Researcher: The target is neuroendocrine-specific golgi family protein P55 (NESP55), from Methylobacteriaceae: MREFLVSFHKVVSDDTGHDHRVLQQSVLVRADSNAAALVEAKTLFCRQRGIGDWSLRADTCDIAEIADLAA

The starting nanobody, numbered sequentially along its chain, is: EVQLLESGGGEVQPGGSLRLSCAASGFTFSSAHLSWYRQAPGKQREWVSTILSAGITIYAESVKGRFTISRDNAKNTLYLQMSSLRAEDTAVYYCAKAVGRTLVIGPGAKTENYWGQGTLVTVKP

The predicted pose of the binder on its target:
């Protein structure tokens, strides 16, 4: 069972016109694949917010396997 | 049984520093993901920082660059080094461990946690 960190950000422009990523949520999930981890994380993100589509509250969704980050 | 005991709180002047500790027992510490939360008077408890068992650290925007989370697996102890303290950092700080295997981190994140009793940090205005 592999462990993944799935992170949701909004992109916000500052006064100088540069974009910044503001974390909305990270989810640590155990799954057999990237695809399975993304489905679980997106489902939880939506459920906690009462929405049907994660892109209503975030601009990006990124995934990393914990083993790759620790290496 | 999971036990978490915070210490190190106190009064400090703005710009000052404190180190909080959380003594842990009842679980395999080195395999756990651990967090600090805080609750200011009249506010909801908010996530501050998380350290994963692999050593990866994640911080709330309001504390980045000022707070450092760390762990000592030999002592079963979680730490929060706080510096450049401000009046808005005044709160009861809680050590937390997620009850289940899924961990949710970030502003407004809802995770069921085991909690310690808390330690009060007061930054004088």
């Amino acid at each position: 069972m592999r462990e993944f960190l799935v992170s949701f950000h909004k992109v916000v422009s500052d006064d100088t016109g540069h974009d910044h990523r503001v974390l909305q949520q990270s989810v640590l999930v155990r799954a057999d694949s990237n695809a399975a981890a993304l489905v679980e994380a997106k489902t939880l993100f939506c459920r906690q917010r009462g929405i049907g589509d994660w892109s209503l509250r975030a601009d990006t969704c990124d995934i990393a396997e914990i083993a790759d980050l620790a290496a | 049984e999971v036990q978490l005991l915070e210490s190190g709180g106190g009064e400090v002047q703005p710009g000052g520093s404190l180190r909080l500790s959380c003594a842990a027992s009842g679980f395999t510490f080195s395999s756990a993901h651990l967090s600090w939360y805080r609750q200011a008077p009249g506010k909801q408890r908010e996530w501050v920082s998380t350290i994963l068992s692999a050593g990866i650290t994640i911080y709330a925007e309001s504390v980045k660059g000022r707070f450092t989370i760390s762990r000592d697996n030999a002592k079963n102890t979680l730490y929060l080094q706080m510096s450049s303290l401000r009046a808005e950092d005044t709160a009861v700080y809680y050590c937390a461990k997620a009850v289940g295997r899924t961990l949710v981190i970030g502003p407004g994140a809802k995770t069921e946690n085991y909690w310690g009793q808390g330690t009060l940090v007061t930054v004088k205005p």

Modeller: All structures and outcomes here are computed predictions about the interface, not measurements.

Researcher: Does L52D/V104I make this a better or a worse binder? Leu52 in CDR2 rests on target Leu28, and Val104 in CDR3 on target Gln25 and Leu44.

Modeller: A far worse binder is predicted, with no reliable bound arrangement. A charge beside the target's greasy Leu28 may be costly, though the larger isoleucine could contribute.

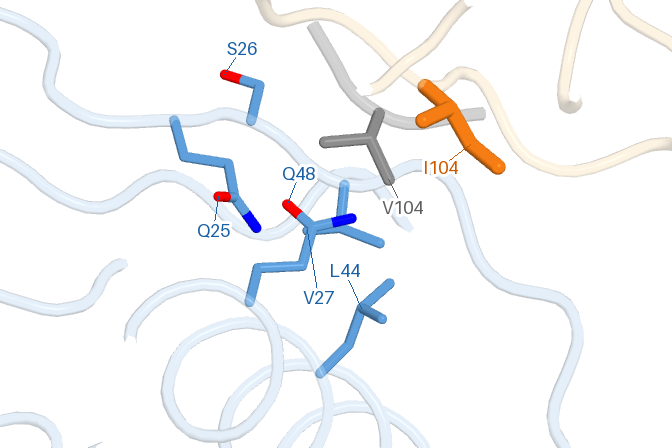
V104I is overlaid on the parent's pose, old side chain gray and new orange, with target Gln25, Val27, Leu44 and Gln48 in blue. Only one of the repeated predictions is pictured each time, with dashes for its possible hydrogen bonds; the text counts only contacts that most of the models share.

Researcher: Does H33K/P107S do anything to binding? His33 in CDR1 hydrogen-bonds to target Glu3 and touches Leu28; Pro107 in CDR3 grazes target Leu23, Gln24 and Arg49.

Modeller: Yes, it greatly weakens predicted binding, and no convincing complex forms. Histidine's shape or proline's rigidity may matter.

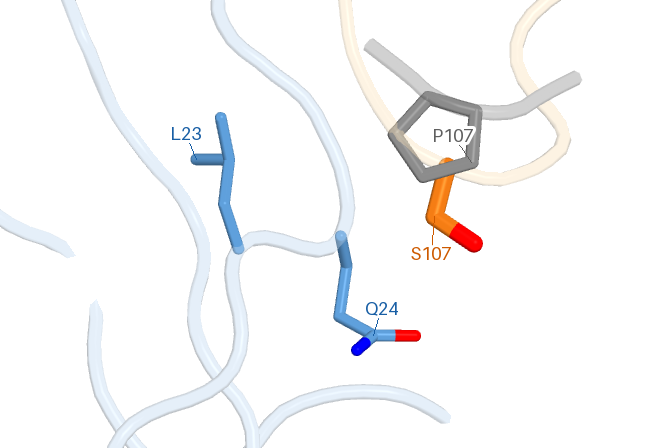
P107S is shown with target Leu23 and Gln24.

Researcher: What's the verdict on L103W/I105Q? In CDR3, Leu103 and Ile105 lie against target Leu28 and Ser26 respectively, bonding backbone to backbone.

Modeller: Unfavorable: much weaker predicted binding, without a dependable pose. Added bulk or polarity probably disturbs the pairing with the target strand.

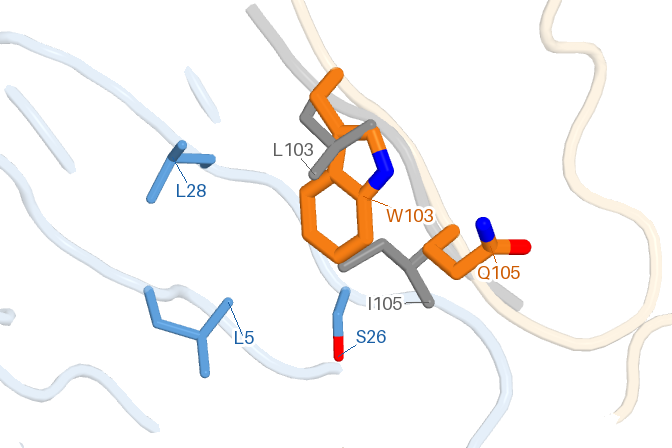
L103W/I105Q is shown with target Leu5, Ser26 and Leu28.

Researcher: Is R101W/I105H better or worse? Arg101 in CDR3 sits near the like-charged target Arg30, while Ile105 pairs with target Ser26.

Modeller: Far worse, by prediction. The nanobody finds no clear placement. Both mutants replacing Ile105 fare badly, suggesting that its strand-friendly side chain matters, but neither isolates it.

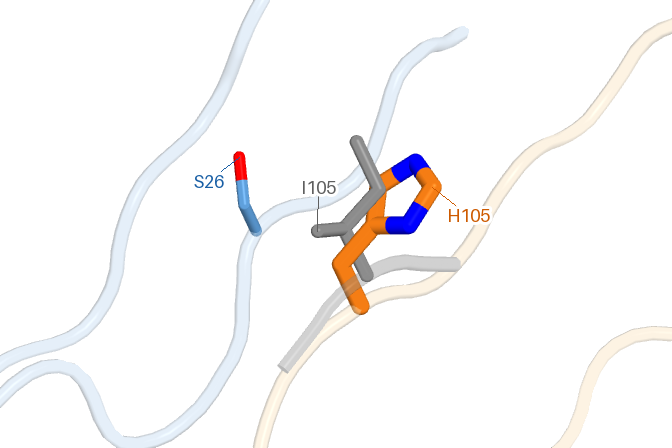
I105H is shown with target Ser26.

Researcher: Does I56V affect binding at all? Ile56 in CDR2 contacts the target's helical Ile66 and Leu69.

Modeller: Not really; it's predicted to be neutral, so the parent sequence stays. Valine keeps only target Leu69, and binder Leu52 loses target Leu28. A smaller hydrophobic residue apparently suffices.

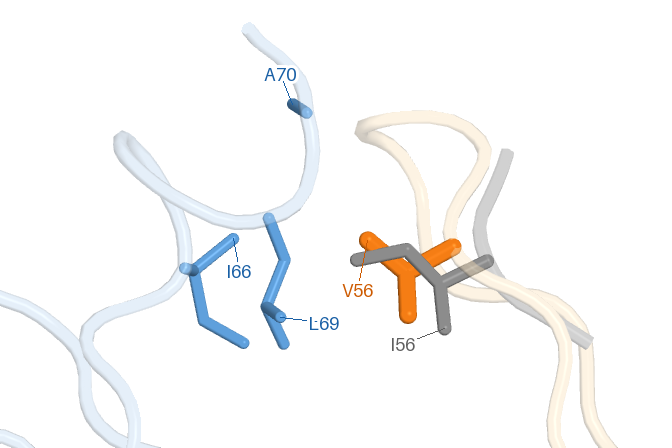
I56V is shown with target Ile66, Leu69 and Ala70.

Researcher: What's the verdict on L52V/K110Y? Leu52 touches target Leu28, and the backbone of Lys110 in CDR3 hydrogen-bonds to target Gln48.

Modeller: Indifferent: no real predicted change, and neither replacement is kept. Both contacts survive, which may explain it, although binder Ile56 and Val104 lose target Ile66 and Leu44 respectively.

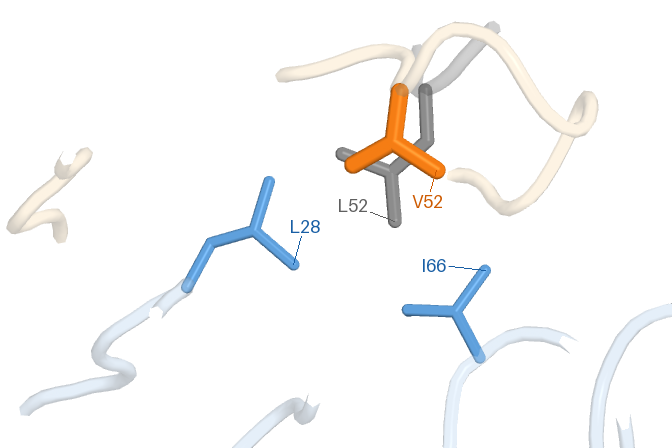
L52V is shown with target Leu28 and Ile66.

Researcher: Does V99K/L103I give a better or a worse binder? Val99 in CDR3 has no lasting target contact, and Leu103 pairs with target Leu28.

Modeller: A better one in the predictions, and it becomes the parent sequence. Ile103 preserves the backbone bond and packing, while neighboring Val104 gains target Gln48. Beta-branched isoleucine may favor the strand shape, but Lys99, still without steady contact, could help indirectly.

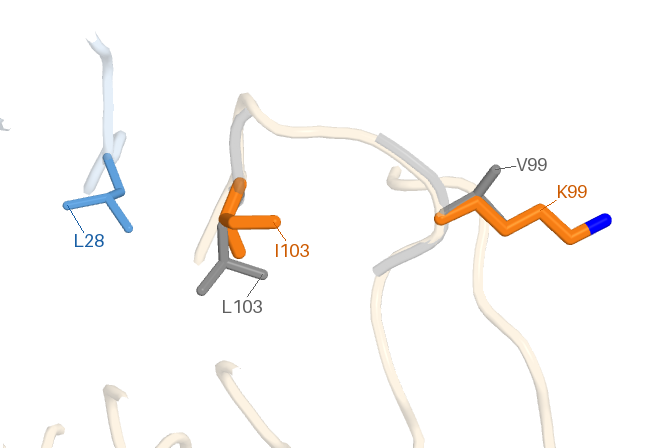
V99K/L103I is shown with target Leu28.

Researcher: Does T102G/A109T, in CDR3, change anything? Thr102 brushes target Val27, Leu28, Glu40 and Leu44, and Ala109 just reaches target Gln48.

Modeller: Yes, it sharply weakens modelled binding. Gly102 only skims target Leu28, while Thr109 settles against target Gln25. Glycine may loosen the pairing segment, though either replacement could be responsible.

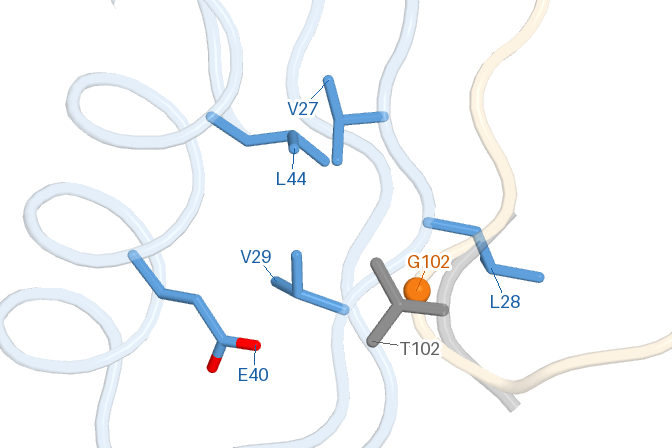
T102G is shown with target Val27, Leu28, Val29, Glu40 and Leu44.

Researcher: What's the verdict on L52V alone? Leu52 still leans on target Leu28.

Modeller: Favorable: stronger predicted binding, making this the parent sequence. Valine holds that contact. Binder His33 and Thr102 gain hydrogen bonds to target Glu3 and Glu40, and Ala54 meets target Ala70, while Ile56 loses target Ile66 and Lys110 its bond to target Gln48. The shorter side chain may let the loops resettle; in the earlier mutant, K110Y or the different parent may mask this.

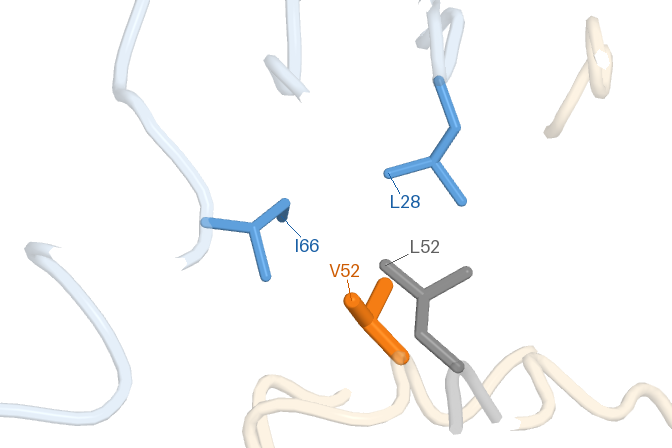
L52V is shown with target Leu28 and Ile66.

Researcher: Is K110P better or worse? Lys110 now only grazes target Gln48.

Modeller: A worse binder is predicted. Proline makes no stable target contact, and its ring and missing amide hydrogen may suit this loop poorly.

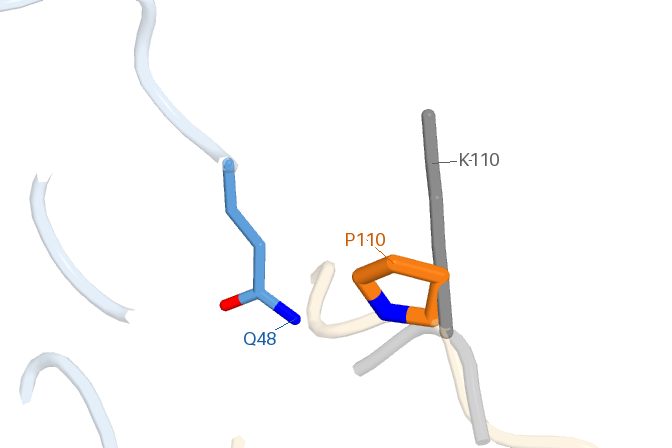
K110P is shown with target Gln48.

Researcher: Does I56V/R101S do anything? Ile56 touches target Leu69; Arg101 now lies along target Arg30 and hydrogen-bonds to its backbone.

Modeller: Yes, predicted binding falls steeply. Ser101 keeps the packing but loses the bond. Val56 adds target Ala70 and Val52 adds target Ile66, while Ala54 loses target Ala70 and Ile105 loses target Leu28. These shifts don't clearly explain so large a drop.

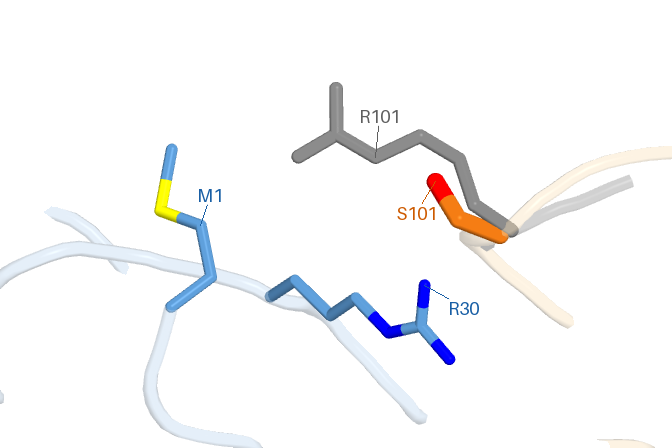
R101S is shown with target Met1 and Arg30.

Researcher: What's the verdict on R101S alone, starting from those same contacts with target Arg30?

Modeller: Indifferent: predicted binding is comparable, and the parent sequence stands. Serine still touches target Arg30, so the hydrogen bond seems dispensable. The preceding loss may arise from the combination.

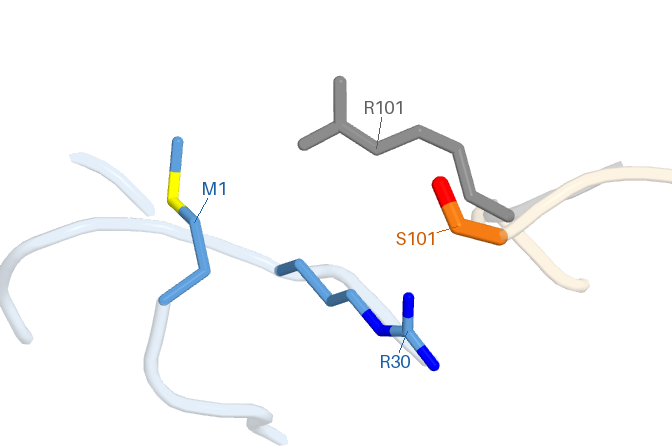
R101S is shown with target Met1 and Arg30.

Researcher: Does I56V/N113Y make a better or a worse binder? Ile56 rests on target Leu69, and Asn113 in CDR3 has no consistent target contact.

Modeller: A better binder, as modelled, and the new parent sequence. Val56 spans target Ile66, Leu69 and Ala70. Binder Arg101 gains a salt bridge with target Glu3, and Thr102 and Val104 reach target Val29 and Val27. The hydrogen bonds from binder His33 and Thr102 disappear, as does Ala54's contact. Tyr113 makes no steady contact, yet I56V alone is neutral in the starting design, so tyrosine may help by shaping CDR3.

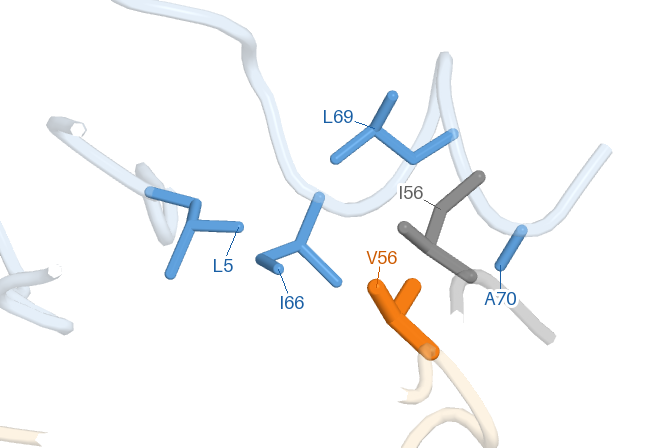
I56V is shown with target Leu5, Ile66, Leu69 and Ala70.

Researcher: Does H33L alter binding? His33 now simply sits against target Leu28.

Modeller: Yes, it severely weakens predicted binding, leaving no credible complex. Histidine's flat, polar ring seems to matter even without its hydrogen bond.

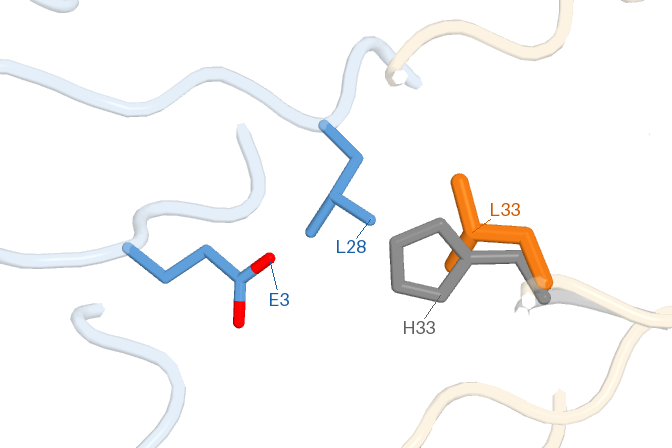
H33L is overlaid on the parent's pose, with target Glu3 and Leu28.

Researcher: What's the verdict on I58P/P107L? Ile58 in CDR2 contacts target Leu5, and Pro107's backbone hydrogen-bonds to target Gln25.

Modeller: Unfavorable: far weaker predicted binding, with no settled placement. Adding proline may distort CDR2, and removing it may slacken CDR3.

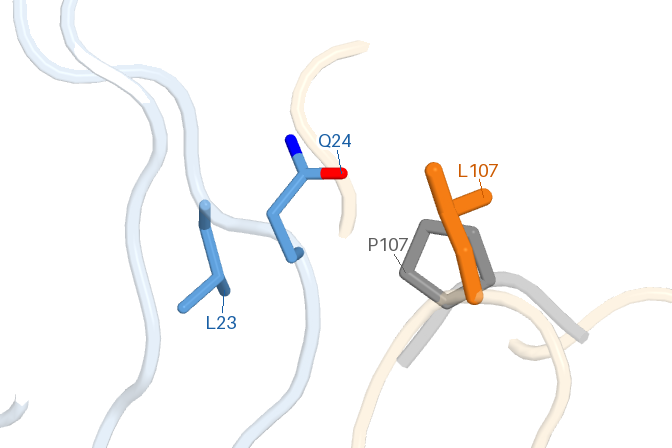
P107L is shown with target Leu23 and Gln24.

Researcher: Is I103W/K110Y better or worse? Ile103 pairs with target Leu28; Lys110 now lies against target Gln48, hydrogen-bonding through both backbone and side chain.

Modeller: Far worse, the predictions say. Trp103 retains the pairing and packing, but Tyr110 hardly reaches target Gln48. Binder His33 gains target Glu3 and Ala54 gains target Leu69, while Val56 loses target Ala70, Ile58 loses target Leu5, and Arg101's salt bridge breaks. Tryptophan's bulk may shift the interface, though losing lysine could also matter.

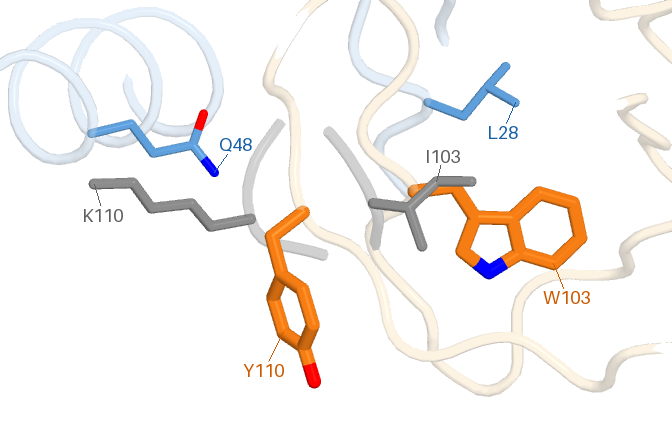
I103W/K110Y is shown with target Leu28 and Gln48.

Researcher: Which design is best overall?

Modeller: The one carrying L52V/I56V/V99K/L103I/N113Y, predicted to bind far better than the start, with a confidently modelled interface: EVQLLESGGGEVQPGGSLRLSCAASGFTFSSAHLSWYRQAPGKQREWVSTIVSAGVTIYAESVKGRFTISRDNAKNTLYLQMSSLRAEDTAVYYCAKAKGRTIVIGPGAKTEYYWGQGTLVTVKP

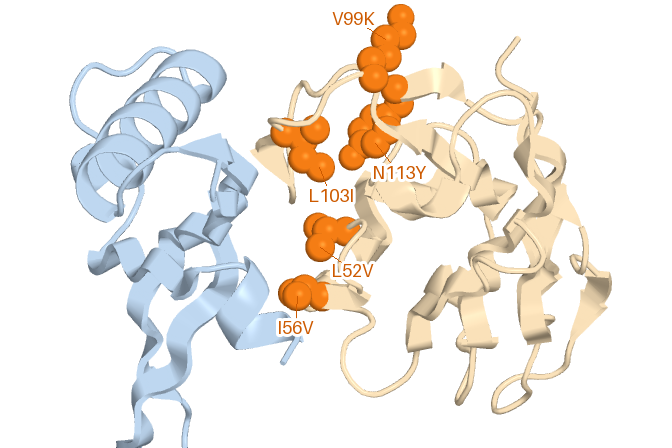
The final complex shows the target in pale blue and the binder in pale orange, with changed side chains as orange spheres.

Researcher: What does this target want from a binder?

Modeller: The predictions favor a CDR3 that pairs with the target's strand, using beta-branched Ile103 and Ile105 against target Leu28 and Ser26, supported by Thr102 and Val104. Around it, binder Arg101 meets target Glu3, Pro107 meets target Gln25, and Lys110 meets target Gln48.

They also favor His33 and a compact Val52 beside target Leu28, with hydrophobic support from Val56 on the target's Ile66, Leu69 and Ala70, Ile58 on target Leu5, and framework Trp47 on target Leu23.

They disfavor leucine at binder position 33 and proline at 110. Paired replacements also cast suspicion on lysine at 33, aspartate at 52, proline at 58, glycine at 102, tryptophan at 103, polar residues at 105 and loss of Pro107. A replacement that looks neutral in one setting may behave differently in another.